# Shaping a minibinder against an archaeal TerB family protein

The starting design is an 84-residue minibinder that lays two helices against a mostly helical face of its target, an archaeal TerB family tellurite resistance protein. Every structure and outcome here is a computed prediction, not a measurement.

Target: MTGENVGALTVFRTTVEVMLRDGVLTREEKRLIIKLANSLGLSPEEPAEIYAAIRENRETEEGREVTPNEQRLVYTRVFEVAIVNASLSKDEFAVLANLRAQFNIEDDDHARIEADLREMIRQKTEDENVVDKMLGTLKDSVSLVGSLFDGVRTKNN

Starting design: SEEEELKKELTEAKMYVRFLRMDEENPDKKKELIEFFKDDGKSEEEARAYIKVLKKAEEYTQEELLEELKKVRKKFKEIYEKSQ

Modelled complex:
Amino acid sequence: MTGENVGALTVFRTTVEVMLRDGVLTREEKRLIIKLANSLGLSPEEPAEIYAAIRENRETEEGREVTPNEQRLVYTRVFEVAIVNASLSKDEFAVLANLRAQFNIEDDDHARIEADLREMIRQKTEDENVVDKMLGTLKDSVSLVGSLFDGVRTKNN
Amino acid sequence: SEEEELKKELTEAKMYVRFLRMDEENPDKKKELIEFFKDDGKSEEEARAYIKVLKKAEEYTQEELLEELKKVRKKFKEIYEKSQ
Repeated sequence: MTGENVGALTVFRTTVEVMLRDGVLTREEKRLIIKLANSLGLSPEEPAEIYAAIRENRETEEGREVTPNEQRLVYTRVFEVAIVNASLSKDEFAVLANLRAQFNIEDDDHARIEADLREMIRQKTEDENVVDKMLGTLKDSVSLVGSLFDGVRTKNN
Repeated sequence: SEEEELKKELTEAKMYVRFLRMDEENPDKKKELIEFFKDDGKSEEEARAYIKVLKKAEEYTQEELLEELKKVRKKFKEIYEKSQ
């Protein structure tokens, strides 16, 4: 709901830097950051340019401003991508916790995001067994992201 | 809308192709591109058809690319419906 504008390229770069601390990006990690890039409105050239800048230790521009409302939508989209793949890794949870921290998404906003994700899941398929499984994954994922987010916030405070 | 969804797919595909070009140590770039489309729900055959259209990106405008991708999507939707 409330918050500050952030630079789209800054968000993308910070996220990629977090993932690269553990080595080479996996296929799933590359897919997730591309979905993030598109949600942030990056041009087709910018993800590769930012990746190159990171590897060459070059500065990058902040990019266009992303409003708090857009930040919420971006976070929701990235969370959805991670859930639909049905195999969340530690690195994917780290991405979600990092985005949540960058966007300063507090508990009340996150509860609204969880509700939106539940509705998206119910609309994806009429197979109630698949829906139930995905909703369970969502619940567990929200809990884990919340714990990681709280851990980062507590240490910094 | 279907057209906005297709634009999103095209943009993501372009981003992914450029990103893969930076990964010089990856010998399976075409396979990763195929898997990228399959992760979004496309069959392998449909993914390969999309890749063929993307290879023509230098020759086509974005509007022409979107029209070609619409044809691919329609073709594979019809194939799926006939197999039912």

On the binder's first helix, Met15 and Phe19 cover a patch around target Ile34 and Pro47, and Met22 rests on target Ala48, Tyr51 and Ala52. Binder Glu12 and Arg18 form salt bridges with target Lys35 and Glu45, respectively. The second helix brings Phe36 and several acidic side chains toward target Arg27, Lys30, Arg31 and Lys35. All mutations are in the binder, and this design is the first running best.

## K8E+F36E

Does binding survive K8E+F36E intact? No, it is predicted to weaken. Binder Glu8 pairs with target Lys35, and Glu36 with target Arg27 and Arg31. However, position 36 leaves target Ile34, position 8 loses a backbone hydrogen bond to target Asn38, and binder Asp40 loses both its salt bridges. The new acids may simply displace existing partners.

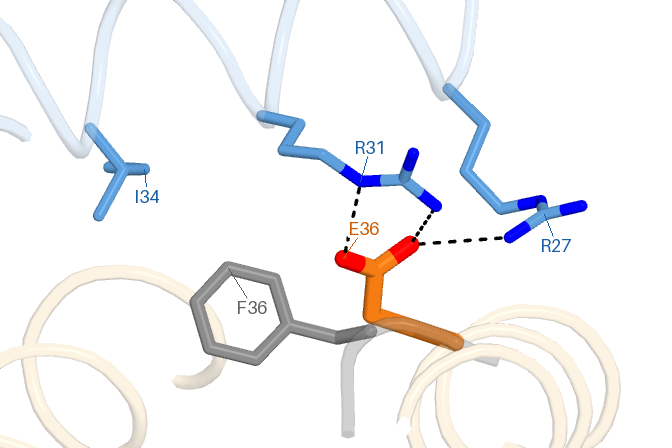
F36E beside target Arg27, Arg31 and Ile34, with the old side chain gray, the new one orange and target residues blue. Only one of the repeated predictions is pictured each time, with dashes for its possible hydrogen bonds; the text counts only contacts that most of the models share.

## K8E+Y60E

If K8E+Y60E were the only difference from the running best, would binding remain the same? No, it is expected to decrease. Binder Glu8 removes a positive charge near target Arg77, but only grazes target Asn38, and the lost hydrogen bond may matter. Binder position 60 has no lasting target contact either way, so any effect there is probably indirect.

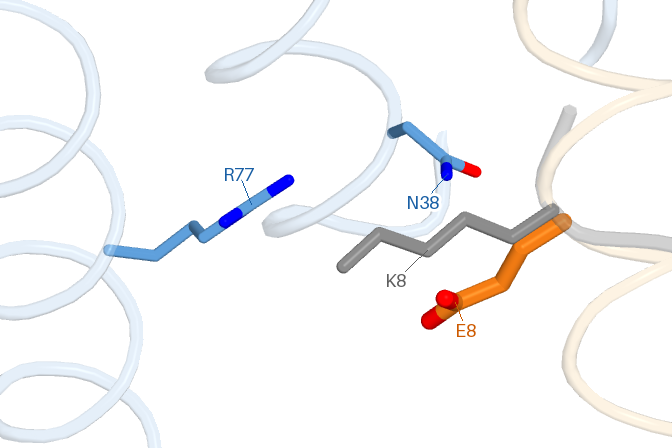
K8E with target Asn38 and Arg77.

## F19A+D39N

How would you characterise the impact of F19A+D39N on the bound state? The modelled complex is greatly destabilised. Binder Phe19 normally reaches target Leu25, Lys30, Ile33, Ile34, Pro47 and Tyr51, a surface that alanine's methyl group cannot cover. Asparagine also lacks the charge that pairs binder Asp39 with target Arg27. No reliable placement emerges, so both explanations are inferences.

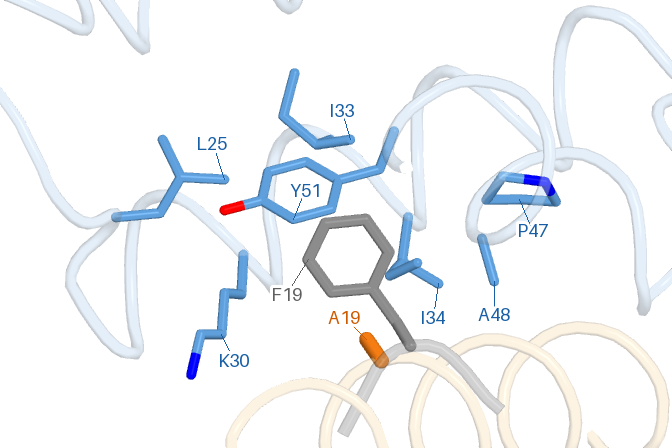
F19A among target Ile33, Ile34, Pro47 and Tyr51.

## R18M+F36Y

Does binding come through R18M+F36Y intact? Yes, predicted binding is about the same, and the starting design stays. Binder Met18 still lies against target Pro44 and Glu45, without the salt bridge. Binder Tyr36 leaves target Ile34 but adds a backbone hydrogen bond with target Arg31, so gains and losses may cancel.

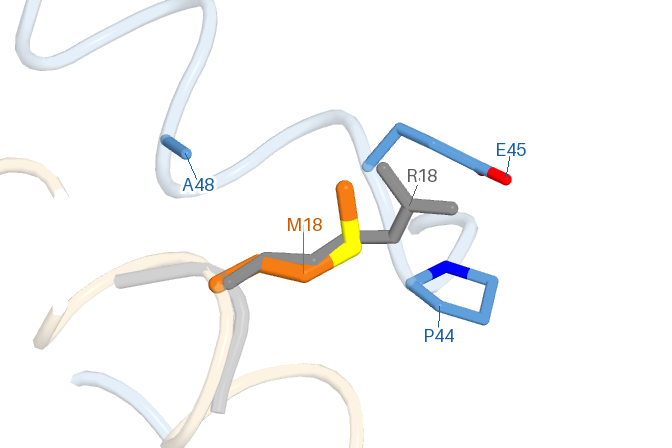
R18M beside target Pro44, Glu45 and Ala48.

## F19S+D39V

With F19S+D39V as the only difference, would binding stay the same? No, it is predicted to fall steeply, and the binder cannot be placed with confidence. Small, polar serine seems a poor match for the hydrophobic surface under binder Phe19, while valine cannot form a salt bridge with target Arg27. Either loss could contribute.

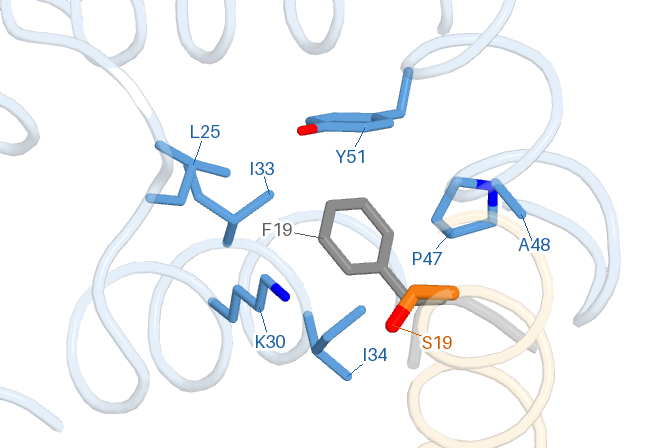
F19S among target Ile33, Ile34, Pro47 and Tyr51.

## R18H+D40E

What does R18H+D40E do to the bound state? It stabilises the computed complex, and this design becomes the running best. Binder His18 stays against target Pro44 and Glu45 without a salt bridge. Binder Glu40 keeps the bridges to target Arg31 and Lys35 and now also nestles against Arg31, plausibly through its extra methylene. The round cannot divide the credit between the mutations.

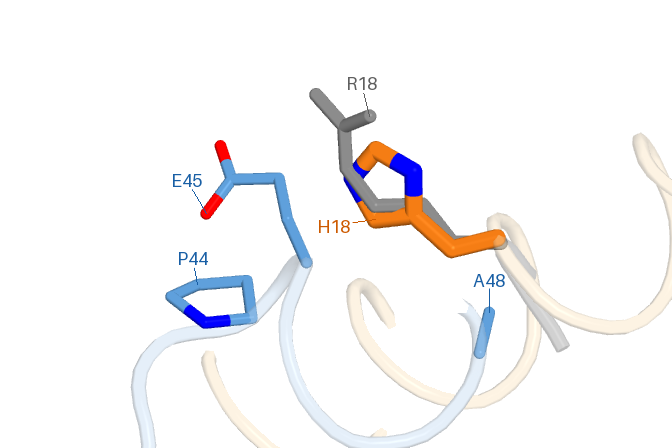
R18H beside target Pro44, Glu45 and Ala48.

## E32Q+D39S

Does binding survive E32Q+D39S intact? No, modelled binding weakens. Binder position 32 gives up only a glancing contact with target Arg27. Binder Ser39 replaces a like-charge encounter with target Glu28 by a hydrogen bond, but surrenders the salt bridge to Arg27, which may be worth more.

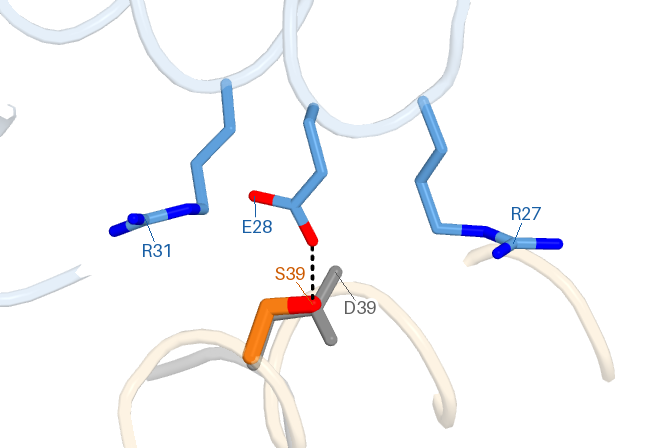
D39S with target Arg27, Glu28 and Arg31.

## T11I+Y16K

If only T11I+Y16K set a design apart from the running best, would binding remain the same? Yes, roughly, by prediction, and the pair is not kept. Binder position 11 moves from target Asn38 to Ser43 and Pro44, while Lys16 retains little of tyrosine's contact with target Lys30 and Ile34. The binder shifts, and its Glu12 loses its bonds to target Lys35 and Asn38. New packing around target Pro44 may compensate.

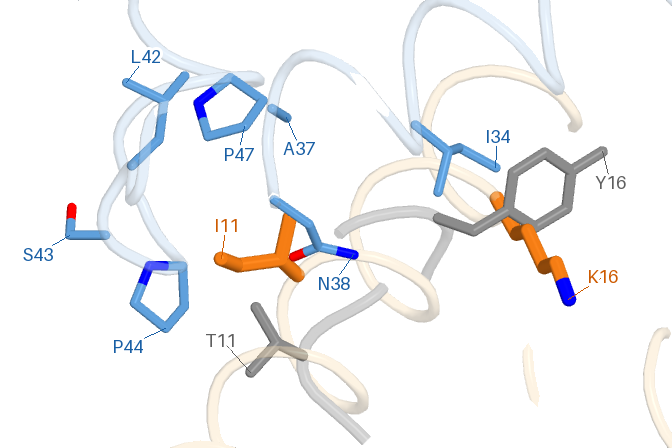
T11I+Y16K with target Ile34, Asn38, Ser43 and Pro44.

## E12K+D39S

How does the bound state respond to E12K+D39S? It is strongly destabilised in the prediction. Binder Lys12 puts a positive charge beside target Lys35, turning attraction into likely repulsion, and loses the hydrogen bond to target Asn38. Binder Ser39 contacts target Arg31 but again lacks the Arg27 bridge. The drop exceeds that for E32Q+D39S, which points toward the charge reversal without isolating it.

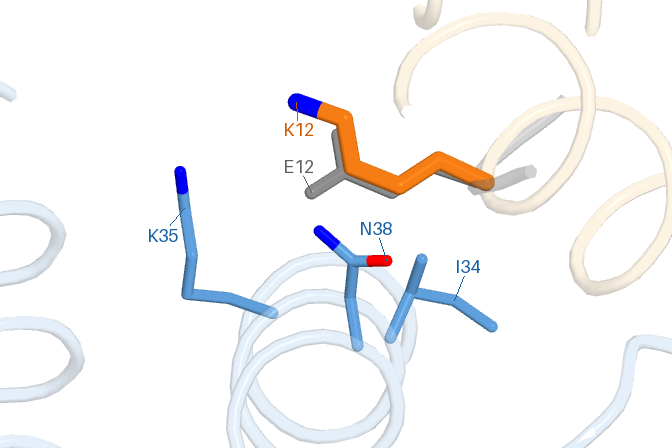
E12K beside target Ile34, Lys35 and Asn38.

## K14R+F19K

Does binding withstand K14R+F19K? No, it is predicted to weaken sharply, with no dependable bound arrangement. K14R conserves the charge beside target Pro44. F19K seems more disruptive, since it offers a charged group to target Ile33, Ile34 and Pro47 in place of a hydrophobic ring. This time binder Asp39 is unchanged, strengthening the case that position 19 matters.

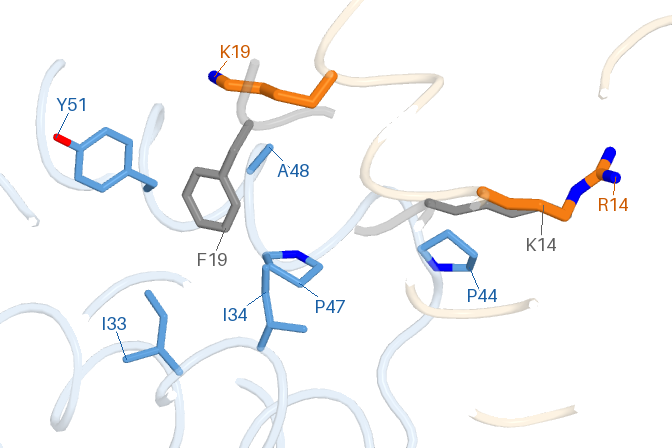
K14R+F19K laid onto the earlier design's pose, with target Ile33, Ile34, Pro44, Pro47 and Tyr51.

## E32Q+F36L

Would binding remain the same with E32Q+F36L as the only change? No, a large decrease is expected. Binder Gln32 hydrogen-bonds to target Lys30, and Leu36 rests on target Arg27 instead of Arg31. The binder shifts, and its Glu12 parts from target Lys35. A flat ring against Arg31 may hold the second helix in place better than branched leucine does.

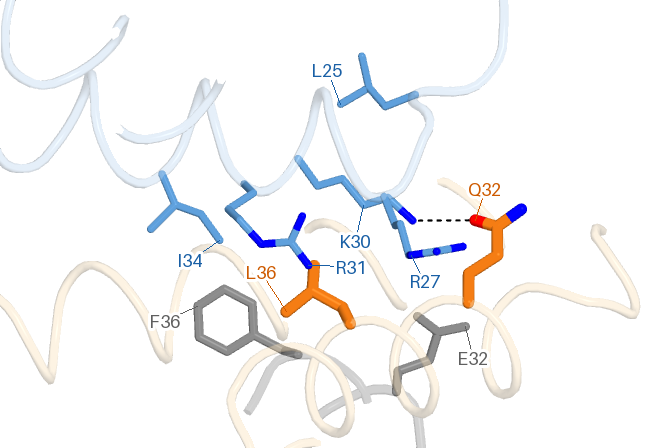
E32Q+F36L with target Arg27, Lys30, Arg31 and Ile34.

## H18Y+E40Y

How would you characterise the impact of H18Y+E40Y? The modelled bound state is about as stable as before, so the running best stands. Binder Tyr18 covers target Pro44 and Glu45 as histidine does. Binder Tyr40 trades two salt bridges for a hydrogen bond to target Lys35. Gains elsewhere, including a backbone hydrogen bond between binder Met22 and target Arg55, may offset that.

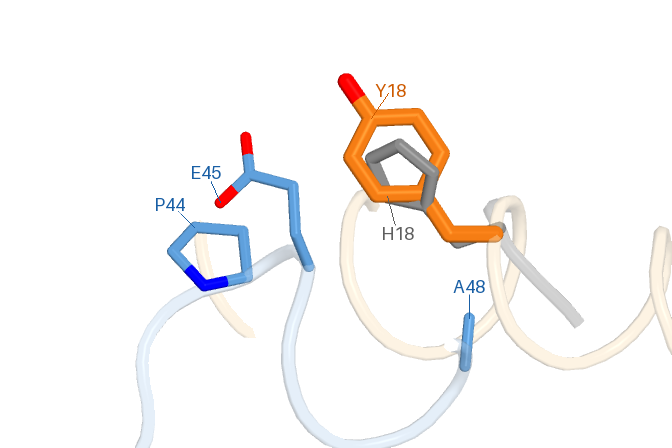
H18Y beside target Pro44, Glu45 and Ala48.

## E12Q+M22F

Does binding survive E12Q+M22F intact? No, computed binding weakens. Binder Phe22 touches the same target residues as methionine. Binder Gln12 hydrogen-bonds to target Lys35 but loses the salt bridge and the contacts with target Ile34 and Asn38, making it the likelier cause.

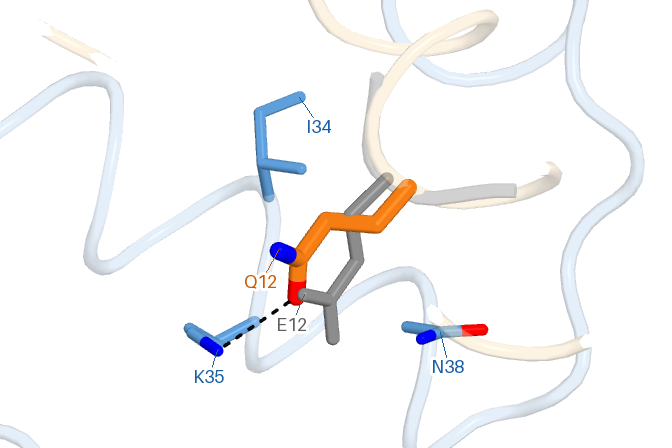
E12Q beside target Ile34, Lys35 and Asn38.

## E35K+F36Y

If E35K+F36Y were the only difference, would binding remain the same? No, it is predicted to increase, and both mutations join the running best. Binder Lys35 lies against target Arg27 despite their like charges, and binder Tyr36 stays on target Arg31, so these contacts hardly explain the gain. The benefit may come through neighbours: binder Glu32 gains a salt bridge to Arg27, and binder Asp39 a backbone hydrogen bond with Arg31.

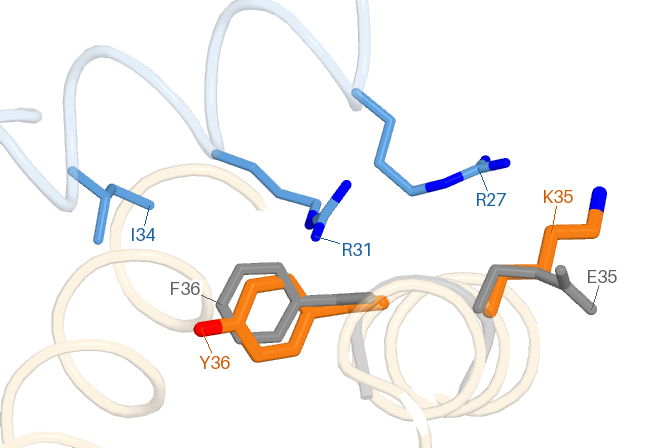
E35K+F36Y with target Arg27, Arg31 and Ile34.

## F19L+M22V

What impact does F19L+M22V have on the bound state? Its predicted stability is essentially unaltered, and the pair is not carried forward. Binder Leu19 loses target Pro47 but retains Lys30, Ile34, Ala48 and Tyr51. Binder Val22 loses only target Ala52, and binder Asp23 gains a salt bridge with target Lys30. Somewhat smaller hydrophobic side chains apparently cover enough of this surface.

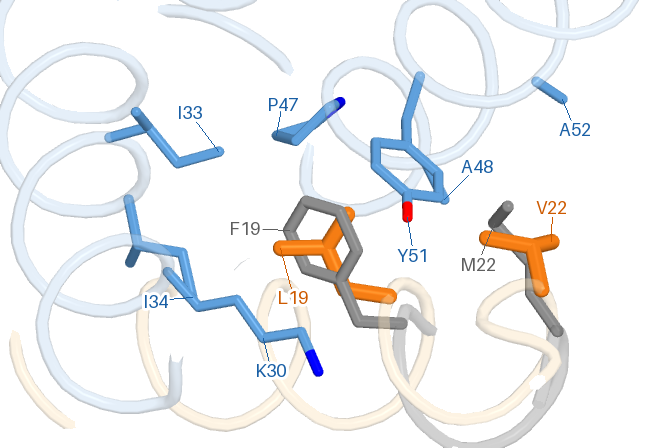
F19L+M22V among target Ile34, Pro47, Ala48, Tyr51 and Ala52.

## What this target wants from a binder

The overall best design carries R18H+E35K+F36Y+D40E and is predicted to bind better than the start, with a confidently modelled interface.

Final design: SEEEELKKELTEAKMYVHFLRMDEENPDKKKELIKYFKDEGKSEEEARAYIKVLKKAEEYTQEELLEELKKVRKKFKEIYEKSQ

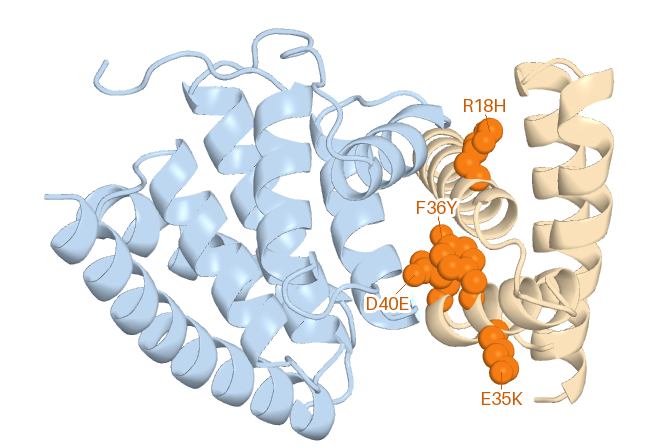
The final complex, with the target pale blue, the binder pale orange and side chains that differ from the start as orange spheres.

On the binder's first helix, the predictions favor a sizeable hydrophobic residue at position 19, phenylalanine or leucine, against target Ile34 and Tyr51. Binder Met15 makes broad contacts nearby, though no round tests it, and position 22 accepts methionine or valine. Glutamate is favored at position 12, facing target Lys35 and Asn38. Position 18 is permissive and seems to need no salt bridge.

On the second helix, they favor an aromatic ring at position 36 against target Arg31, and aspartate at 39 for target Arg27. Glutamate at 40 suits target Arg31 and Lys35, although tyrosine is tolerated.

Because the mutations come in pairs, each preference is an inference. With that caution, the predictions argue against small or charged residues at binder position 19, removing or reversing the charge at 12, neutralising 39, and giving up the ring at 36.